Scientist: The binder covers a largely hydrophobic surface of a YqgE/AlgH family protein from Alphaproteobacteria, where strands, short helices and loops meet.

The target is MRFLFLFLILFFSFQQNALSESIFTELLVAKPSMQDPRFKETVIVMLYHNQEEGAAGLVINKPIDTLSIRELFNSSSLSPPEKIVEKEITVYWGGPVDPQHIFFIHSSDYKSSDFISSNNDFTITREPKVLFDIAKNKGPKEYIILLGIAVWESGQLDSEMMRGDWDKKLNNYTPLFDNGKEMWSHLISSRDI

The starting binder is MSESDRFYEFIVELIRLILARQAAKDSDEEDSDDFEELEEKYEEFAEELQEAFDEYDLELAER

Co-folded model of the target and the binder:
């Protein structure tokens, strides 16, 4: 009886992790018929999509600028790390809502203590600590830094899909961190069941 | 005259503010006058950046 109880606890913990992973396996891919110029040729990692709350997601393939880490920490409002990596970061447009909100999608070699979602391949978090660690050469191997988010009211995304604005793809094997112009063209030309 | 330089400046300053807010929280200084001033700047800058994002033509920026 106690041996079976321990087995059930481990199984339940495994199921919780598996459910968290499934939340981040869906991509929206803008179809060529997309009428909103902001979303033309976009790829979106979905956070949720349900009837009660609507939907939210992060655009992952629309860069807005590239910043020097050294320049970023050259400010009186910050205490710079003793050693700063000499590299640039690209900041992406995550969506039109709340541009003051920063998001990170990062590889799982790095662990965020407070996250929105996580699986074996990547984590989505709002923890600015990720950027401090990137600057210290202690960050994730791969990452996407985003400002803003896409948000749909209840039923809105379903209507956009019915009129042909989006394809929904499974993100089983797509390298999110190679998120250039080719990502959209590869995804839109891929055949799904 | 340089719209792209001002947009860059908005992004740099926003990220600096985000990092500074987090540093203040990590050092438990959220009750200080310095943190209150920092929060006010963040709120003001967030409004400015939202207006910029509402008007931003991403199609032109990708060319």

How do they fit together?

Colleague: The binder's first helix lies along target Ile64, Leu67, Leu72 and Phe132, and its second covers target Trp93, Pro99 and Gln100. The structures, like every gain, loss or tie, are computed estimates, not measurements.

Scientist: Take the best design so far as the reference. What do the binder changes I11F, L49I and Q50N do?

Colleague: Predicted binding is far weaker, with no reliable placement on the target. In the reference, Ile11 nestles among target Ile64, Leu67, Val91 and Leu147, while Leu49 and Gln50 touch target Pro99. Phenylalanine may crowd the Ile11 pocket, but any of the changes could contribute.

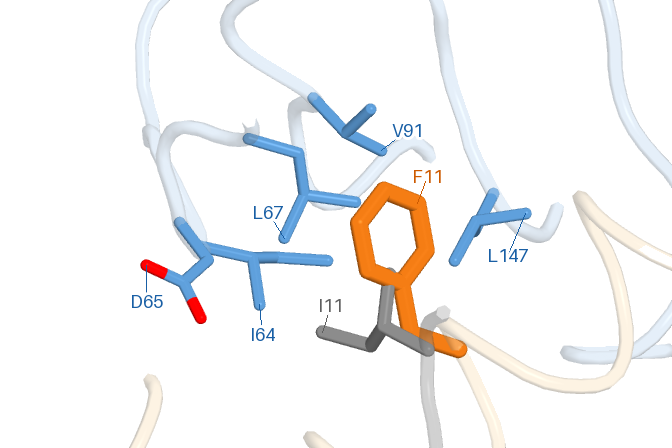
I11F beside target Ile64, Leu67, Val91 and Leu147, with the old side chain gray, the new one orange and target residues blue. These views use one predicted model apiece and draw its polar contacts as dashes; the text goes by what most predictions agree on, which may be fewer bonds.

Scientist: What about V12W with R16Y?

Colleague: Predicted affinity is much lower, and the binding position is uncertain. Val12 normally touches target Leu67, and Arg16 hydrogen-bonds to the target backbone at Glu71, Leu72 and Asn74. Aromatic rings may be too bulky here.

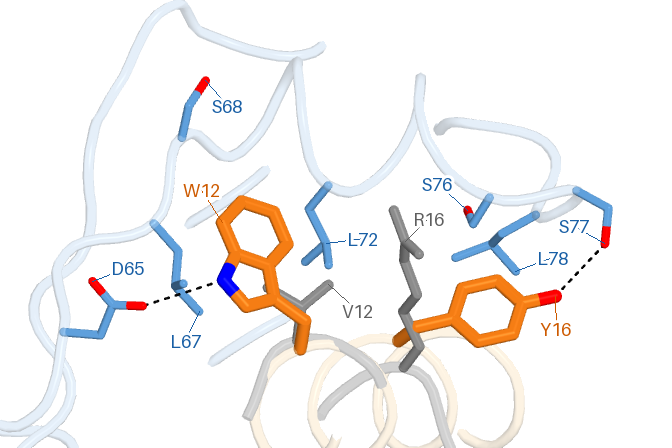
V12W and R16Y near target Leu67, Leu72 and Leu78.

Scientist: And I11A with E62D?

Colleague: The pair is predicted to destabilize the complex. Ala11 only grazes target Leu147, probably leaving the pocket underfilled, and the shorter Asp62 loses the salt bridge to target Lys62.

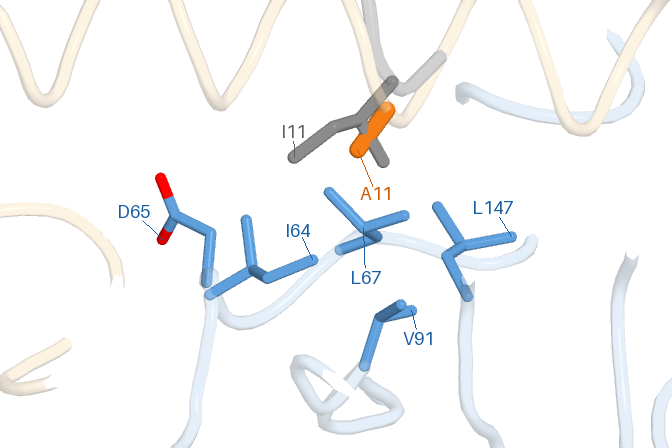
I11A with target Ile64, Leu67, Val91 and Leu147.

Scientist: How do F7M and A46G fare?

Colleague: Predicted affinity is higher, so this variant becomes the reference. The contacts don't explain why: Met7 touches target Ile64 as phenylalanine did, Gly46 keeps little of alanine's contact with target Gln100, and binder Glu62 loses its salt bridge.

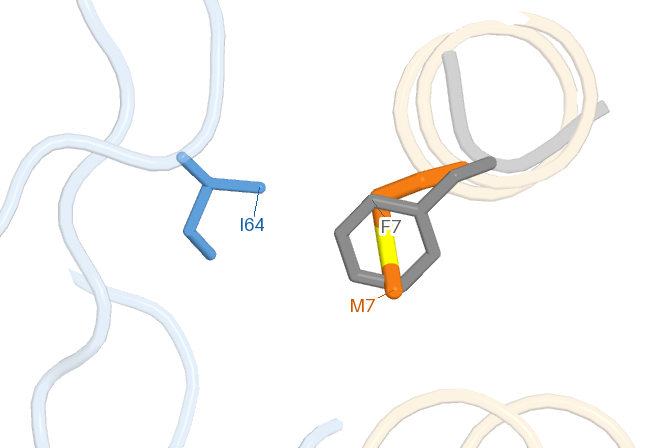
F7M beside target Ile64.

Scientist: What happens with I15T, R16K and E62D?

Colleague: They are predicted to be strongly deleterious. Thr15 still touches target Leu72, but brings a hydroxyl to a greasy surface. Lys16 keeps the backbone bond to target Asn74 while losing those to Glu71 and Leu72. Position 62 had little contact left, so I suspect the first helix.

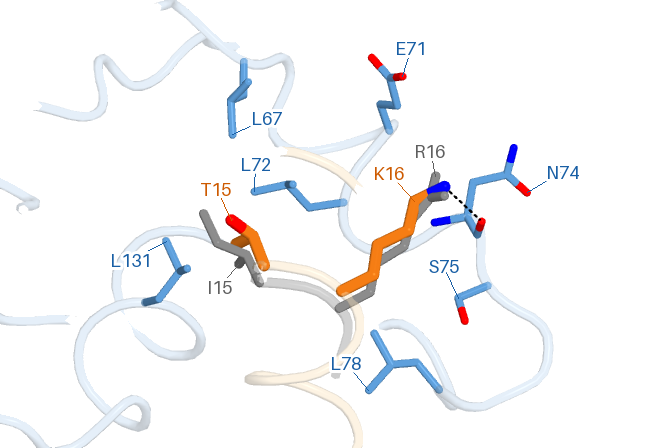
I15T and R16K near target Glu71, Leu72 and Asn74.

Scientist: And R16I, Y42H and Q50H together?

Colleague: Predicted binding is weaker. His42 and His50 preserve the backbone bonds to target Gln100 and Pro96, though His50 loses contact with target Pro99. Ile16 rests against target Leu72 and Ser75, but its side chain cannot hydrogen-bond, a plausible cost.

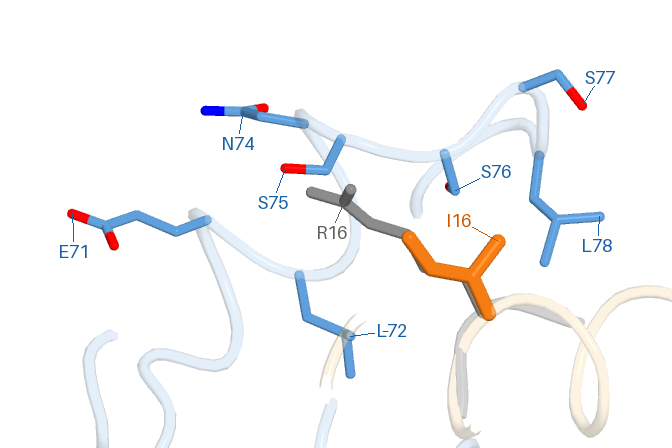
R16I with target Glu71, Leu72, Asn74 and Ser75.

Scientist: What do I18V and F53V do?

Colleague: They lower predicted affinity. Val18 retains contact with target Ile102 and Pro128. Phe53, however, spans target Ile64, Trp93, Pro99 and Leu147, and valine reaches only Pro99, which suggests it is too small.

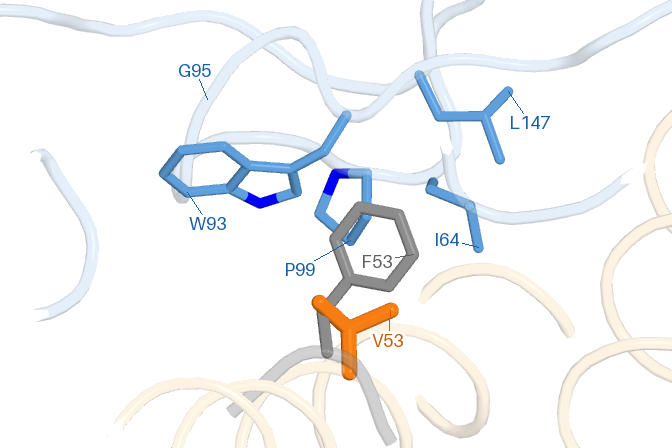
F53V near target Ile64, Trp93, Pro99 and Leu147.

Scientist: How about I15T with Q22E?

Colleague: This variant is predicted to be deleterious. Thr15 stays against target Leu72, and Glu22 against target Pro128 and Phe132, while binder Val12 loses target Leu67. A hydroxyl or a charge beside nonpolar side chains may be costly, since either must shed water.

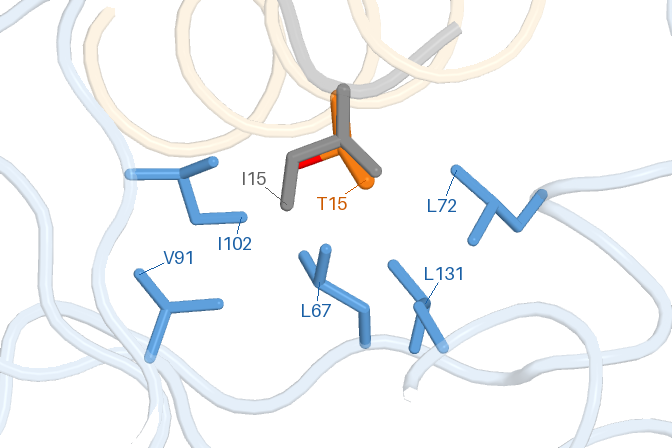
I15T among target Leu67, Leu72, Val91 and Leu131.

Scientist: And Q22Y with L58F?

Colleague: The combination is predicted to be neutral, and the reference stays. Tyr22 adds target Lys129, and Phe58 adds target Ile64 alongside Trp93. Binder Arg16 and Leu19 each lose an interaction with target Leu72, perhaps offsetting those gains.

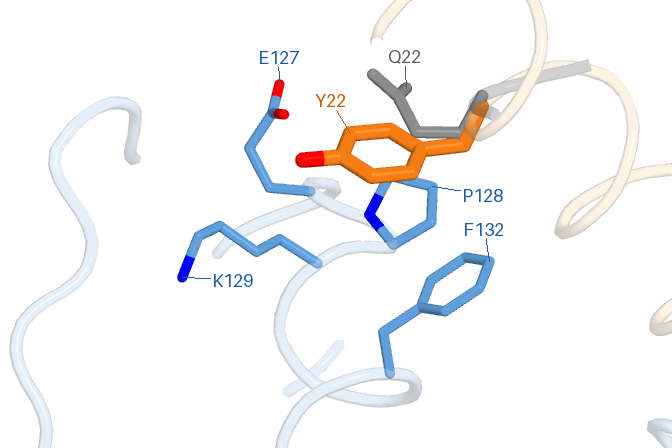
Q22Y beside target Pro128, Lys129 and Phe132.

Scientist: What comes of E43W and L49F?

Colleague: Predicted affinity is about the same, so neither is kept. Trp43 lies against target Gln100, which glutamate only brushed, and Phe49 extends beyond target Pro99 to Gln100 and Leu147. The rings seem to fit, but extra contact alone brings no predicted gain.

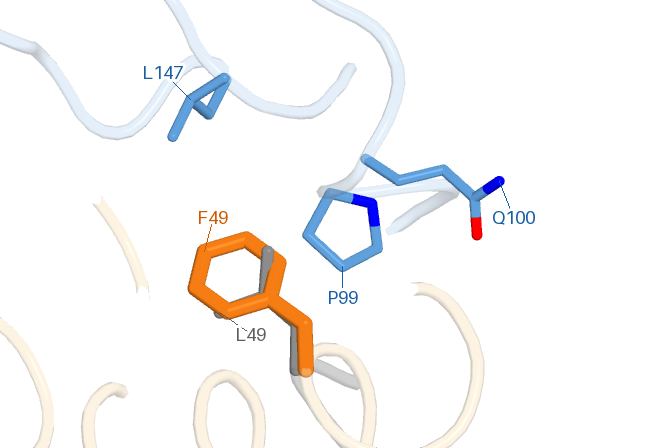
L49F with target Pro99, Gln100 and Leu147.

Scientist: What about I11G and L58A?

Colleague: They are predicted to destabilize the complex severely, leaving no dependable arrangement. Glycine removes the side chain that filled the pocket by target Val91 and tends to loosen helices. Alanine likely gives up Leu58's contact with target Trp93.

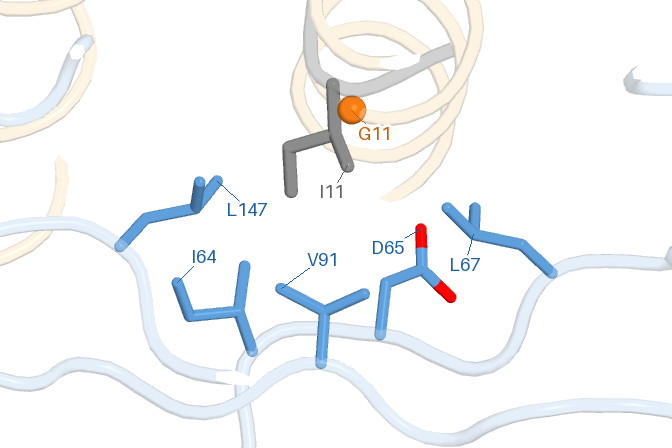
I11G near target Ile64, Leu67, Val91 and Leu147.

Scientist: How do R16Q, D57L and A61F compare?

Colleague: Predicted binding is stronger, and all three enter the reference. Gln16 keeps the backbone bonds to target Glu71 and Asn74 without arginine's charge. Leu57 meets target Trp93, where aspartate had no lasting contact. Phe61 lies against target Arg38, Lys62 and Trp93, whereas alanine just skimmed Ile64. Covering the tryptophan's broad ring plausibly helps, though no change is isolated.

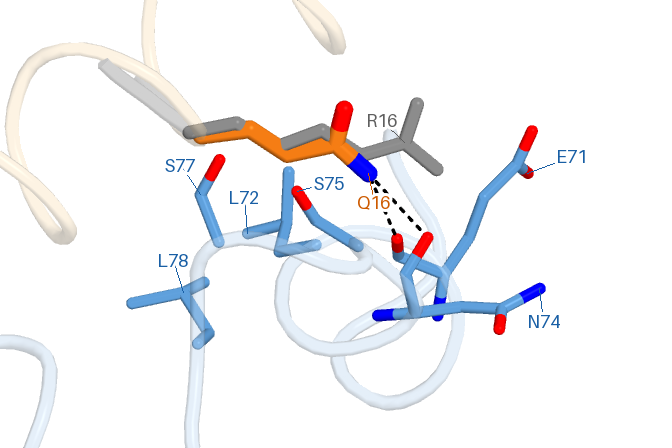
R16Q beside target Glu71, Leu72, Asn74 and Ser75.

Scientist: And Y8I with F53L?

Colleague: Predicted affinity is lower. Ile8 touches only target Asp65, losing tyrosine's contact with Leu67 and hydrogen bond to Glu71. Leu53 hardly reaches target Trp93 and Pro99. Both sites may need the reach of a ring.

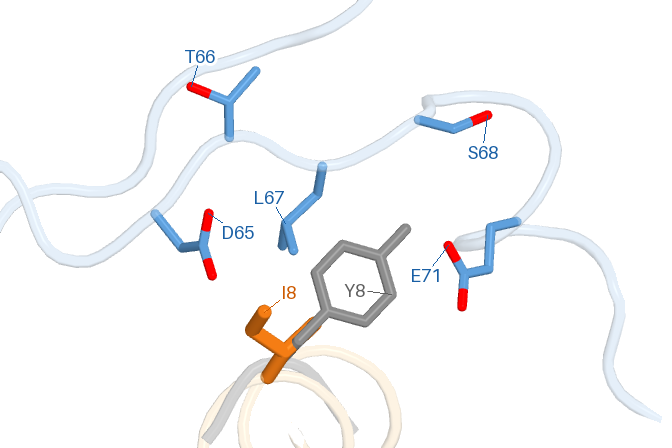
Y8I with target Asp65, Leu67 and Glu71.

Scientist: What do I11R and Y42W do?

Colleague: They are predicted to be highly deleterious. Arg11 forms a salt bridge with target Asp65 but abandons Leu67 and Val91. Trp42 keeps the bond to target Gln100 and adds His101, so the lost hydrophobic packing at position 11 is the likelier cause.

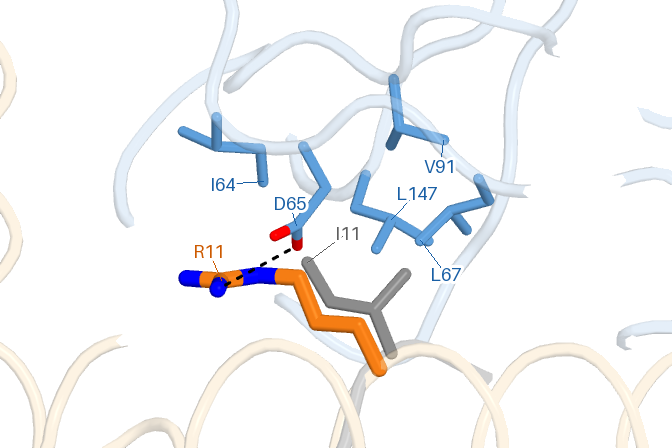
I11R near target Asp65, Leu67 and Val91.

Scientist: How about L14I with D31G?

Colleague: The pair is predicted to stabilize the complex and is carried forward. Ile14 keeps target Gln100 but loses Leu147, and position 31, in the binder's loop, has no persistent target contact before or after. Glycine might ease the turn, but the contacts offer no explanation.

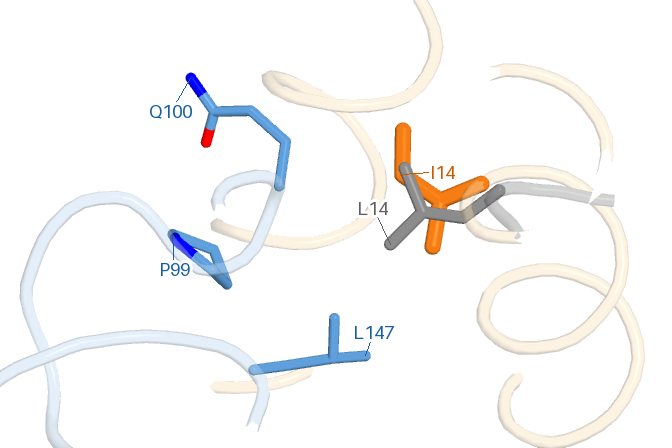
L14I beside target Pro99, Gln100 and Leu147.

Scientist: And Y8F, Y42N and F53Q?

Colleague: Predicted binding is much weaker. Phe8 lacks the hydroxyl that bonded to target Glu71, and Asn42 loses the backbone bond to target Gln100. Gln53 hydrogen-bonds to target Trp93 and Pro96, but that apparently cannot replace phenylalanine's packing against Ile64, Trp93 and Pro99.

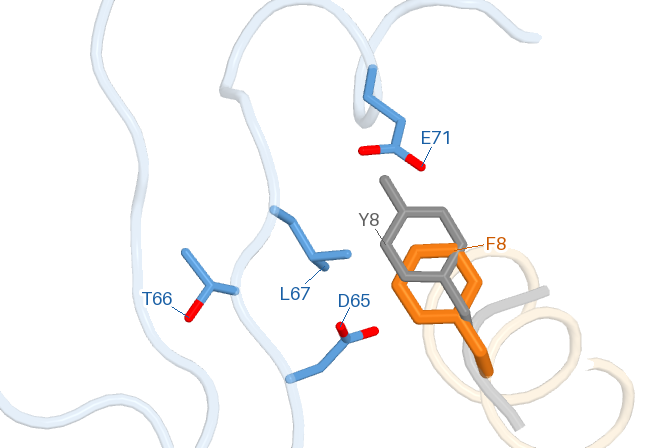
Y8F with target Asp65, Leu67 and Glu71.

Scientist: What happens with I11R and E37A?

Colleague: Predicted affinity is far lower. Arg11 again trades target Leu67 and Val91 for a salt bridge to Asp65. Position 37 makes no stable target contact as either residue, which strengthens the case against arginine in this pocket.

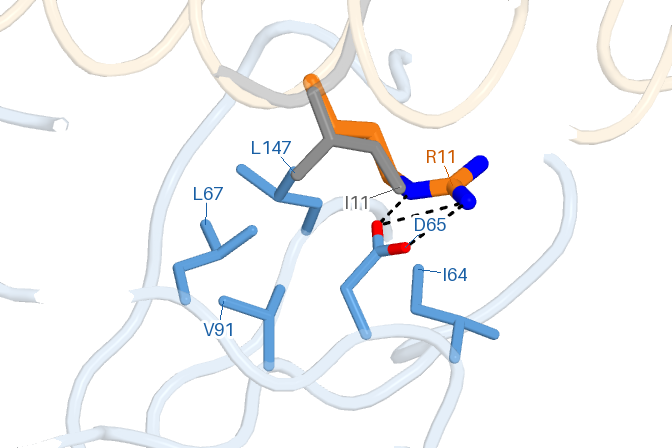
I11R among target Ile64, Asp65, Val91 and Leu147.

Scientist: And Y42N with F53Q, keeping Tyr8?

Colleague: They are predicted to destabilize the complex greatly, and the binder has no trustworthy placement. So the large loss does not require Y8F. Removing the rings at target Gln100 and Trp93 probably undermines the second helix's hold, though their shares cannot be separated.

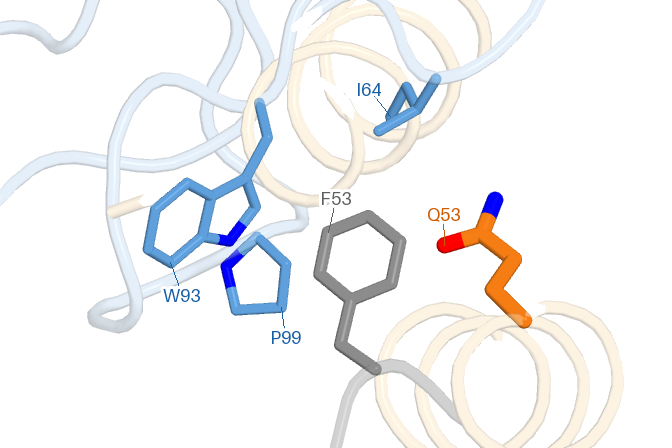
F53Q near target Ile64, Trp93 and Pro99, with the variant overlaid on the reference's pose.

Scientist: Which design is best overall?

Colleague: The one carrying F7M, L14I, R16Q, D31G, A46G, D57L and A61F. Its predicted binding is far stronger than the starting binder's, and its interface is modelled with confidence.

Its sequence is MSESDRMYEFIVEIIQLILARQAAKDSDEEGSDDFEELEEKYEEFGEELQEAFDEYLLELFER

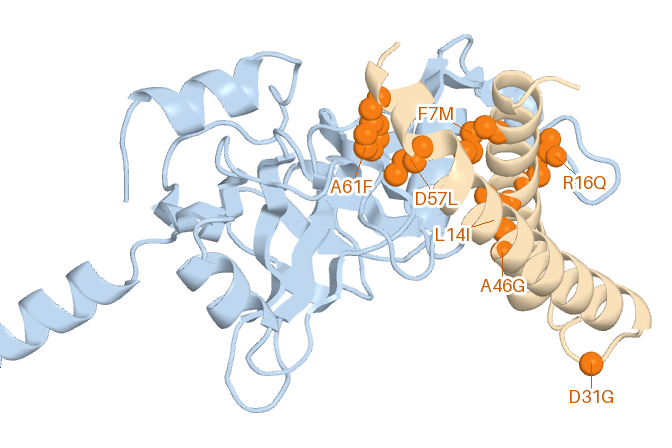
The final complex, with the target pale blue, the binder pale orange and side chains that differ from the start as orange spheres.

Scientist: What does this target want from a binder?

Colleague: On the first helix, the predictions favor isoleucine at position 11, filling the pocket of target Ile64, Leu67, Val91 and Leu147, and a nonpolar Ile15 against target Leu72. Beside them, they favor Tyr8 bonding to target Glu71 and a hydrogen-bond donor such as Gln16 reaching the target backbone.

On the second helix, they favor Tyr42 at target Gln100, with Phe53, Leu57 and Phe61 giving hydrophobic cover around target Trp93. They disfavor shrinking, enlarging or charging position 11, placing rings at both 12 and 16, and making position 53 smaller or polar, even when new polar bonds form. Because the changes came in groups, each single-position preference remains an inference.